The target was a DUF4325 domain-containing protein from Cyanophyceae.

Target sequence: MSINSPFQLGQILSLDCGHRKLYSEVIQVVTSRDLCWVRPLLLADFTQEPALIVDLRDASDLLWPTSLFRPALDTEVIDLLSQLIPKEPKVIIDQVAQQKLHEFIGQAWQTYQDGRNS

Starting nanobody, numbered sequentially rather than by an antibody scheme: EVQLLESGGGEVQPGGSLRLSCAASGSTLSNYWTSWYRQAPGKQREWVSTIFTDGETEYAESVKGRFTISRDNAKNTLYLQMSSLRAEDTAVYYCARSPDGSDDYFMYFGYWGQGTLVTVKP

Predicted structure:
């Protein structure tokens, strides 16, 4: 019996925290745990114009509560993705990208927990 | 220092079986989410399977019913039992561990082994 998934494989999602947005591609929806498995693409920081873009394609996959993602609009992401330089797929995790992802996700998690306690 | 060492790769005929192992040192694997990934030449890394801290498992659709992930806590070792192997399973297989404590809602795999090659002959 299939369960309807809120997201499809390959869909681009956004995880928003303050002025930053993490854009990721869906790898799999883990419906039994209400988690979404995504591969990060970029982190956009909108505290300035133009937004600062951090390439996260060489960071690790992310598992995150499905309800905390939002679908990204195509018009929203096309310009941001066009700023990324094409590159070969890698196995080796880039430690700078990894650290940027970790920092963002730690802040996002703290913000989520604070919201639940207030 | 966390170190992960994969072994058990080799050449096998289609339909064959192999068991991969990932021995860990510097950490207790049962406290973390642990996964197998694979990468064929020229392709992106592909998630294969994960075992969670509570022992539940998830599999990529392409390997469901053919592969089984397991963990031996006493040996601090992660396993991948592969059966009914196919040419498209040819890849270097990597084990990976999450960076922080059990049941984190955000997971990235910051610790990776060097890989073990599985070749399924055509």
């Amino acid at each position: 019996m299939s369960i309807n998934s809120p997201f499809q494989l390959g869909q681009i999602l956004s995880l928003d925290c303050g002025h930053r947005k993490l854009y990721s591609e869906v790898i799999q929806v883990v419906t039994s745990r209400d988690l979404c498995w995504v591969r990060p693409l970029l982190l956009a920081d909108f505290t300035q114009e133009p937004a600062l873009i951090v390439d996260l394609r060489d960071a690790s996959d992310l598992l995150w509560p499905t309800s905390l993602f939002r679908p990204a609009l195509d018009t929203e992401v096309i310009d941001l993705l066009s700023q990324l330089i094409p590159k070969e797929p890698k196995v080796i995790i880039d430690q700078v990208a990894q650290q940027k992802l970790h920092e963002f996700i730690g802040q996002a998690w703290q913000t989520y927990q604070d919201g639940r306690n207030s | 220092e966390v170190q992960l060492l994969e072994s058990g790769g080799g050449e096998v005929q289609p339909g064959g079986s192999l068991r991969l192992s990932c021995a860990a040192s510097g950490s207790t694997l049962s406290n973390y989410w642990t996964s197998w990934y694979r990468q064929a030449p020229g392709k992106q890394r592909e998630w294969v399977s994960t075992i969670f801290t509570d022992g539940e498992t998830e599999y990529a659709e392409s390997v469901k019913g053919r592969f089984t992930i397991s963990r031996d806590n006493a040996k601090n070792t992660l396993y991948l039992q592969m059966s009914s192997l196919r040419a498209e399973d040819t890849a270097v297989y990597y084990c990976a561990r999450s960076p922080d404590g059990s049941d984190d809602y955000f997971m990235y795999f910051g610790y990776w082994g060097q890989g073990t090659l599985v070749t399924v002959k055509p």

All structures and effects on binding described here were predicted by computation, and none was measured.

The first step, Y108L, replaced a CDR3 tyrosine that lay against target Gln98 and His102 and hydrogen-bonded to the latter. By the score, the variant was level with the parent sequence, the best design so far, which was retained. Leu108 rested on target Leu63 instead, while the framework gained contacts with target Gln28 and Trp37 and binder Tyr37 lost hold of target Asp61. These changes may have offset one another.

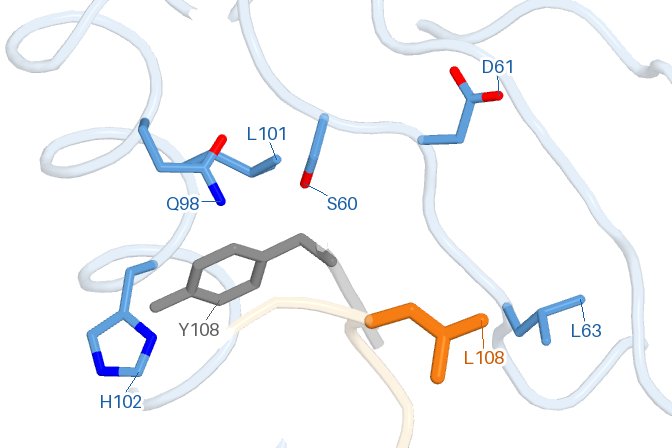
Y108L near target Leu63, Gln98 and His102, with the old side chain gray, the new one orange and target residues blue. In every panel, a dashed line is a polar contact in that particular model; the text follows the consensus of the predictions, so the two can differ.

F109Y added a hydroxyl to a CDR3 phenylalanine whose ring met target Trp37 and whose backbone hydrogen-bonded to target Ser60. Performance in silico was essentially unchanged, and the substitution was dropped. Tyr109 lost the hydrogen bond but still met Trp37, suggesting that the ring contact mattered more.

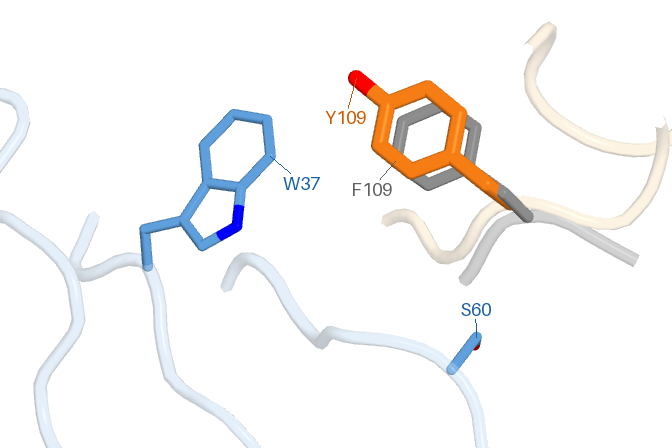
F109Y beside target Trp37 and Ser60.

In CDR2, E58Y replaced a glutamate that touched target Val30 and hydrogen-bonded to target Ser32. The variant was comparable by the score and was not kept. Tyr58 lay across target Gln28 and Val30, perhaps making up for the lost hydrogen bond with broader packing.

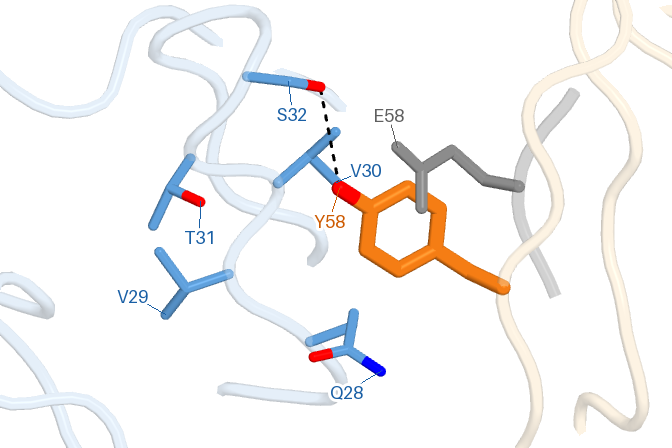
E58Y with target Gln28, Val30 and Ser32.

M107N altered a CDR3 methionine that held target Leu63 through both packing and a hydrogen bond between backbones. It roughly matched the parent sequence in silico and was set aside. Asn107 preserved only the backbone bond, which was probably the more useful interaction.

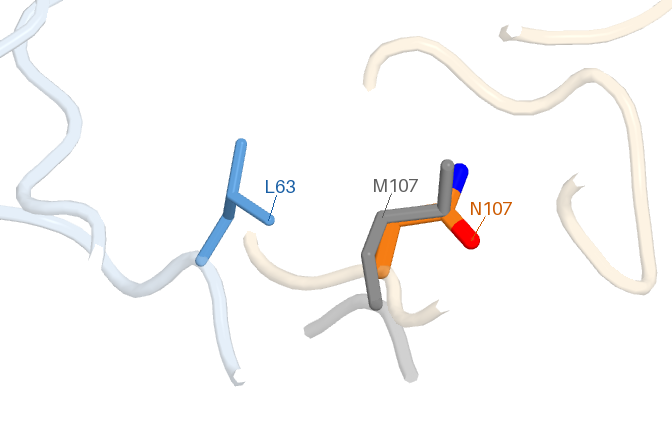
M107N next to target Leu63.

The substitution F52Q put an amide in place of a CDR2 ring that rested against target Arg33. This variant underperformed in silico and was discarded. Gln52 hydrogen-bonded to Arg33, but binder Asp54 lost its salt bridge to that arginine. The flat, nonpolar phenyl ring may have held Arg33 in position for its acidic partners.

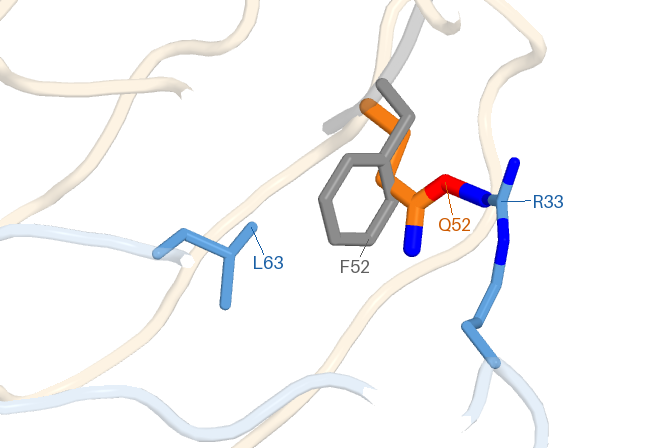
F52Q with target Arg33 and Leu63.

E58T placed a short, branched residue where the CDR2 glutamate reached target Val30 and Ser32. The score did not separate it from the parent sequence, which stood. Thr58 made neither contact and only grazed target Gln28, implying that the glutamate had offered little net benefit.

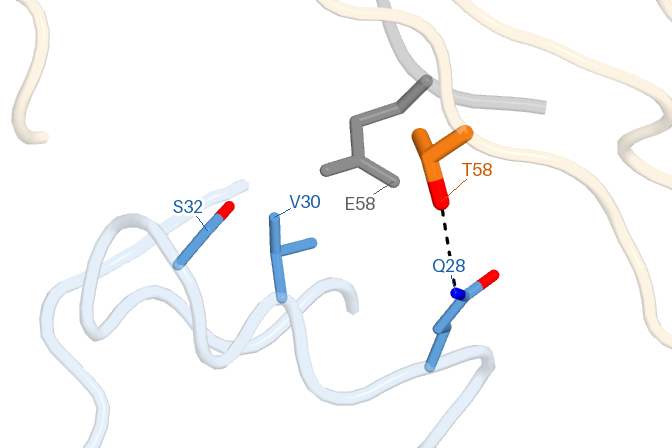
E58T near target Gln28, Val30 and Ser32.

With Y108R, a positive charge replaced the CDR3 ring lying on target Gln98 and His102. The result was inferior by the score and was not carried forward. Arg108 settled against target Trp109 and the nanobody shifted, gaining some framework contacts but losing those of binder Tyr37 with target Asp61 and binder Gln44 with target Pro89. Since leucine had been tolerated, this site seemed to suit a largely nonpolar side chain better than a cation.

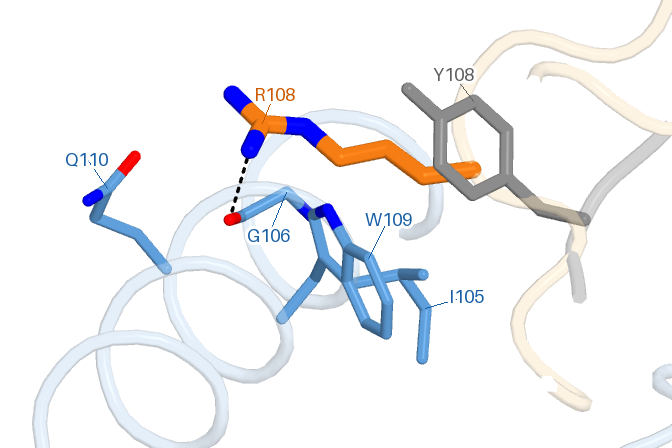
Y108R near target Ile105 and Trp109, with the old binder laid onto the variant's pose.

Y105G removed a CDR3 side chain that leaned on target Trp109. The variant performed about as well as the parent sequence in silico, without replacing it. Gly105 scarcely reached Trp109, while binder Tyr108 gained contact with target Ile105. The ring at binder position 105 thus appeared dispensable.

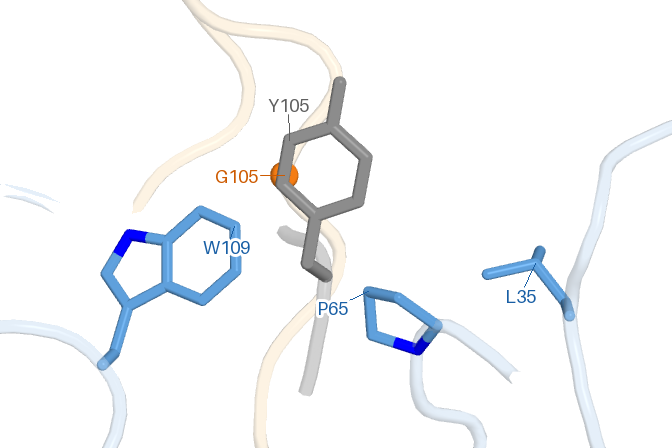
Y105G with target Leu35, Pro65 and Trp109.

F52E exchanged the CDR2 ring on target Arg33 for an acidic side chain. It was far inferior by the score and was rejected. The complex could not be modelled reliably, so no new contacts could be assigned. Although glutamate can pair with arginine, it may have crowded negative charge beside binder Asp54 and Glu56 while removing the packing surface.

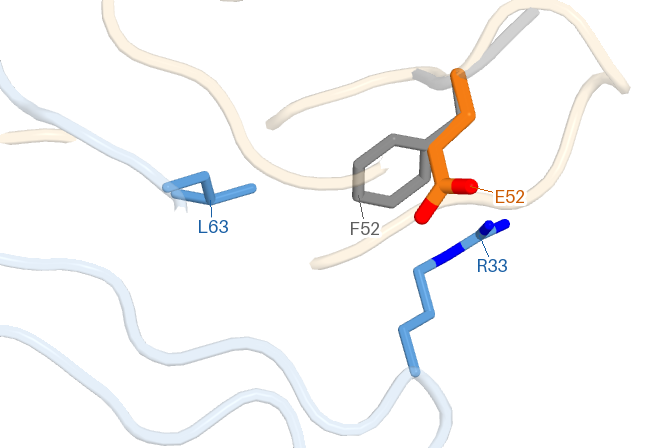
F52E laid onto the parent's pose, with target Arg33 and Leu63.

Also in CDR2, T50R replaced a small threonine in contact with target Trp37. The variant underperformed severely in silico, and the parent sequence remained. No dependable binding arrangement emerged. A long, charged arginine plausibly could not fit beside a tryptophan already flanked by binder Trp47 and Phe109.

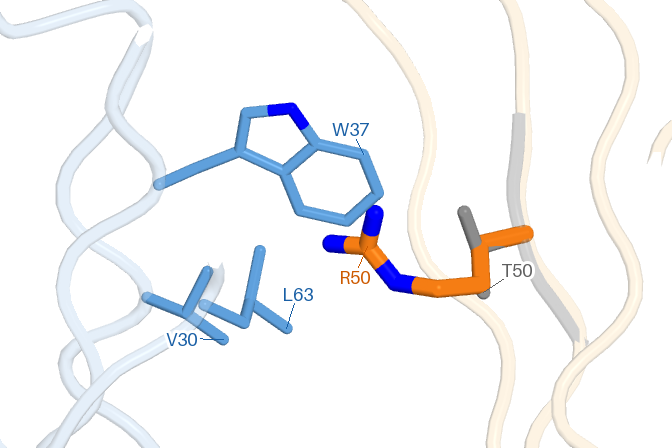
T50R laid onto the parent's pose, with target Val30, Trp37 and Leu63.

F52H set an imidazole where the CDR2 phenyl ring met target Arg33. By the score it was greatly inferior, and it was dropped. Its placement on the target was too uncertain to interpret. Taken with glutamine and glutamate, histidine suggested a need for a nonpolar face here, though the contacts did not explain why glutamine cost least.

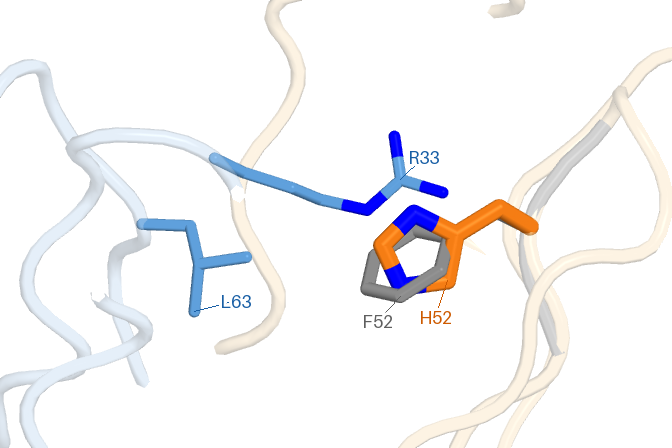
F52H superimposed on the parent's pose, beside target Arg33 and Leu63.

In CDR1, W33I shrank a tryptophan that covered target Leu35 and Leu63. The substitution was about neutral in silico and was not adopted. Ile33 only brushed Leu63, but binder Phe52 now reached that leucine, possibly compensating.

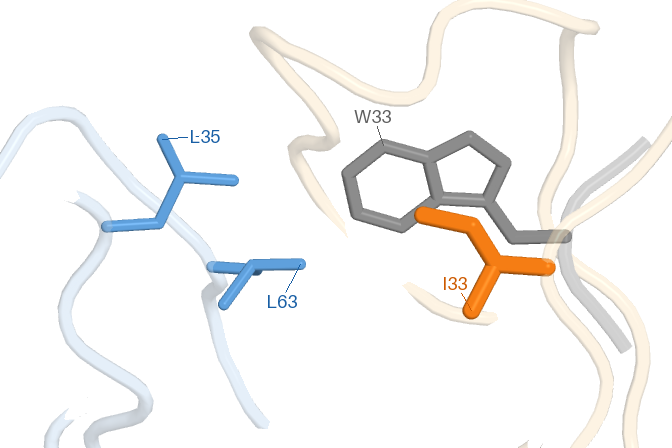
W33I with target Leu35 and Leu63.

E58L made an aliphatic residue of the CDR2 glutamate that contacted target Val30 and Ser32. The variant outperformed the parent sequence in silico and took its place. Leu58 stayed against Val30, and binder Glu56 took over the hydrogen bond to Ser32. Elsewhere, binder Arg45 no longer sat near the like charge of target Arg39, and binder Tyr108 lost its contacts with target His102. As neither tyrosine nor threonine had helped, a medium-sized, wholly nonpolar side chain probably suited the valine best.

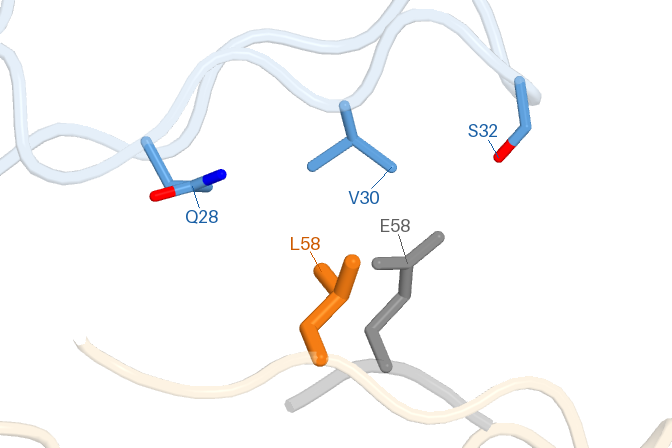
E58L beside target Gln28, Val30 and Ser32.

On the Leu58 background, G110E gave an acidic side chain to a CDR3 glycine that had no consistent contact with the target. The result was far superior by the score and became the parent sequence. Glu110 itself only skimmed target Gln98, too little to explain the gain. However, binder Tyr108 now lay on target His102 and Ile105, and binder Gln39 met target Ile92, while binder Gln44 left target Pro89. Replacing a flexible glycine may have steadied CDR3 against the target helix.

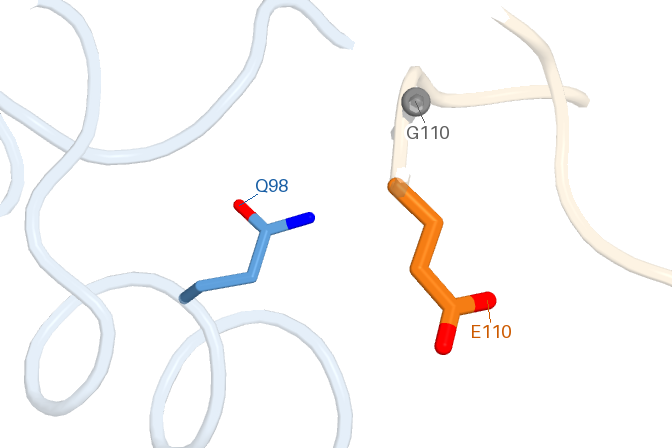
G110E near target Gln98.

With both substitutions in place, Y105P introduced proline for the CDR3 tyrosine resting on target Trp109. The two designs were on a par in silico, so the parent sequence was kept. Pro105 maintained the contact, and binder Asp104 gained a hydrogen bond to the same tryptophan. As with glycine, the position appeared permissive.

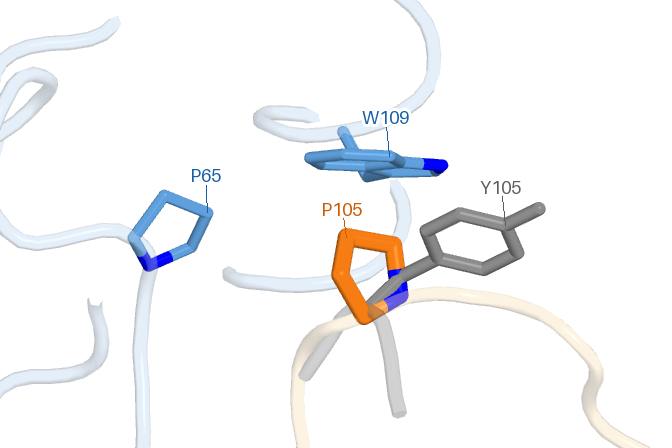
Y105P with target Pro65 and Trp109.

W33Y changed the CDR1 tryptophan, which in this parent sequence spanned target Arg33, Leu35 and Leu63. The variant proved inferior by the score and was not retained. Tyr33 touched only Leu63. Binder Gln39 lost its packing on target Ile92 and binder Arg45 its hydrogen bond to that residue's backbone, although binder Gln44 regained target Pro89. Because isoleucine had been tolerated, albeit in an earlier parent, smaller size alone seemed an unlikely cause; a hydroxyl near the leucines may have been unfavorable.

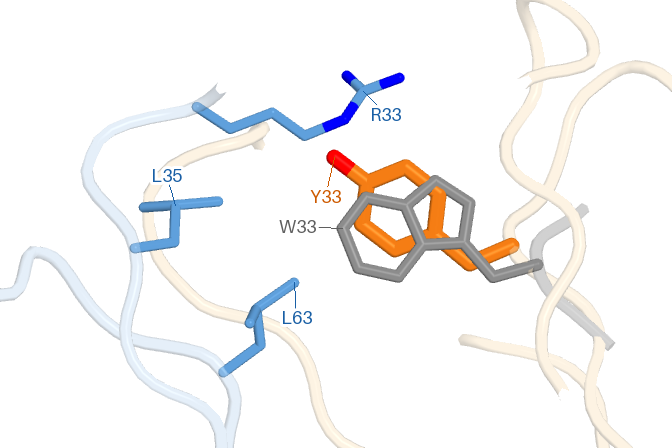
W33Y with target Arg33, Leu35 and Leu63.

The best design overall carried E58L and G110E. It far outperformed the starting nanobody in silico, and its interface was predicted with confidence.

Final sequence: EVQLLESGGGEVQPGGSLRLSCAASGSTLSNYWTSWYRQAPGKQREWVSTIFTDGETLYAESVKGRFTISRDNAKNTLYLQMSSLRAEDTAVYYCARSPDGSDDYFMYFEYWGQGTLVTVKP

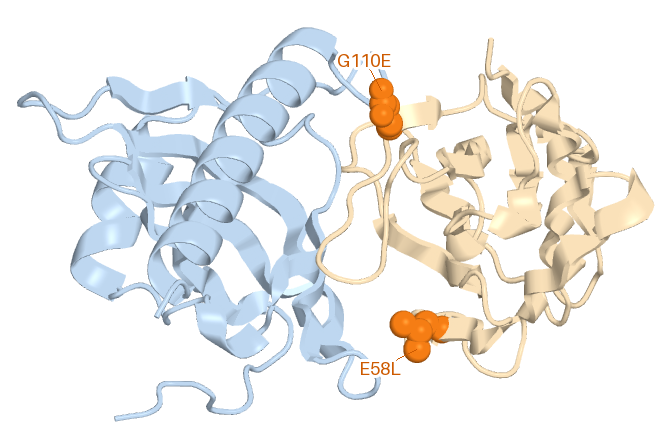
The whole final complex, with the target pale blue, the binder pale orange and the side chains from E58L and G110E as orange spheres.

For this target, the predictions favored a CDR2 with phenylalanine at position 52 against target Arg33, a small residue such as threonine at 50 beside target Trp37, and leucine at 58 on target Val30. In CDR3 they favored glutamate over glycine at 110 and an uncharged, largely nonpolar residue at 108, while position 105 was permissive and the substitutions tried at 107 and 109 were tolerated. Tryptophan at binder position 33 covered target Leu35 and Leu63. The modelled interface also paired binder Asp54 and Glu56 with target Arg33, binder Tyr37 and Arg45 with target Asp61, and binder Phe106 with target Trp64, Ile105 and Trp109, although none of these positions was varied. The predictions disfavored arginine at binder position 108, tyrosine at 33, polar or acidic replacements for Phe52, and arginine at 50, with the heaviest penalties falling on those last two positions.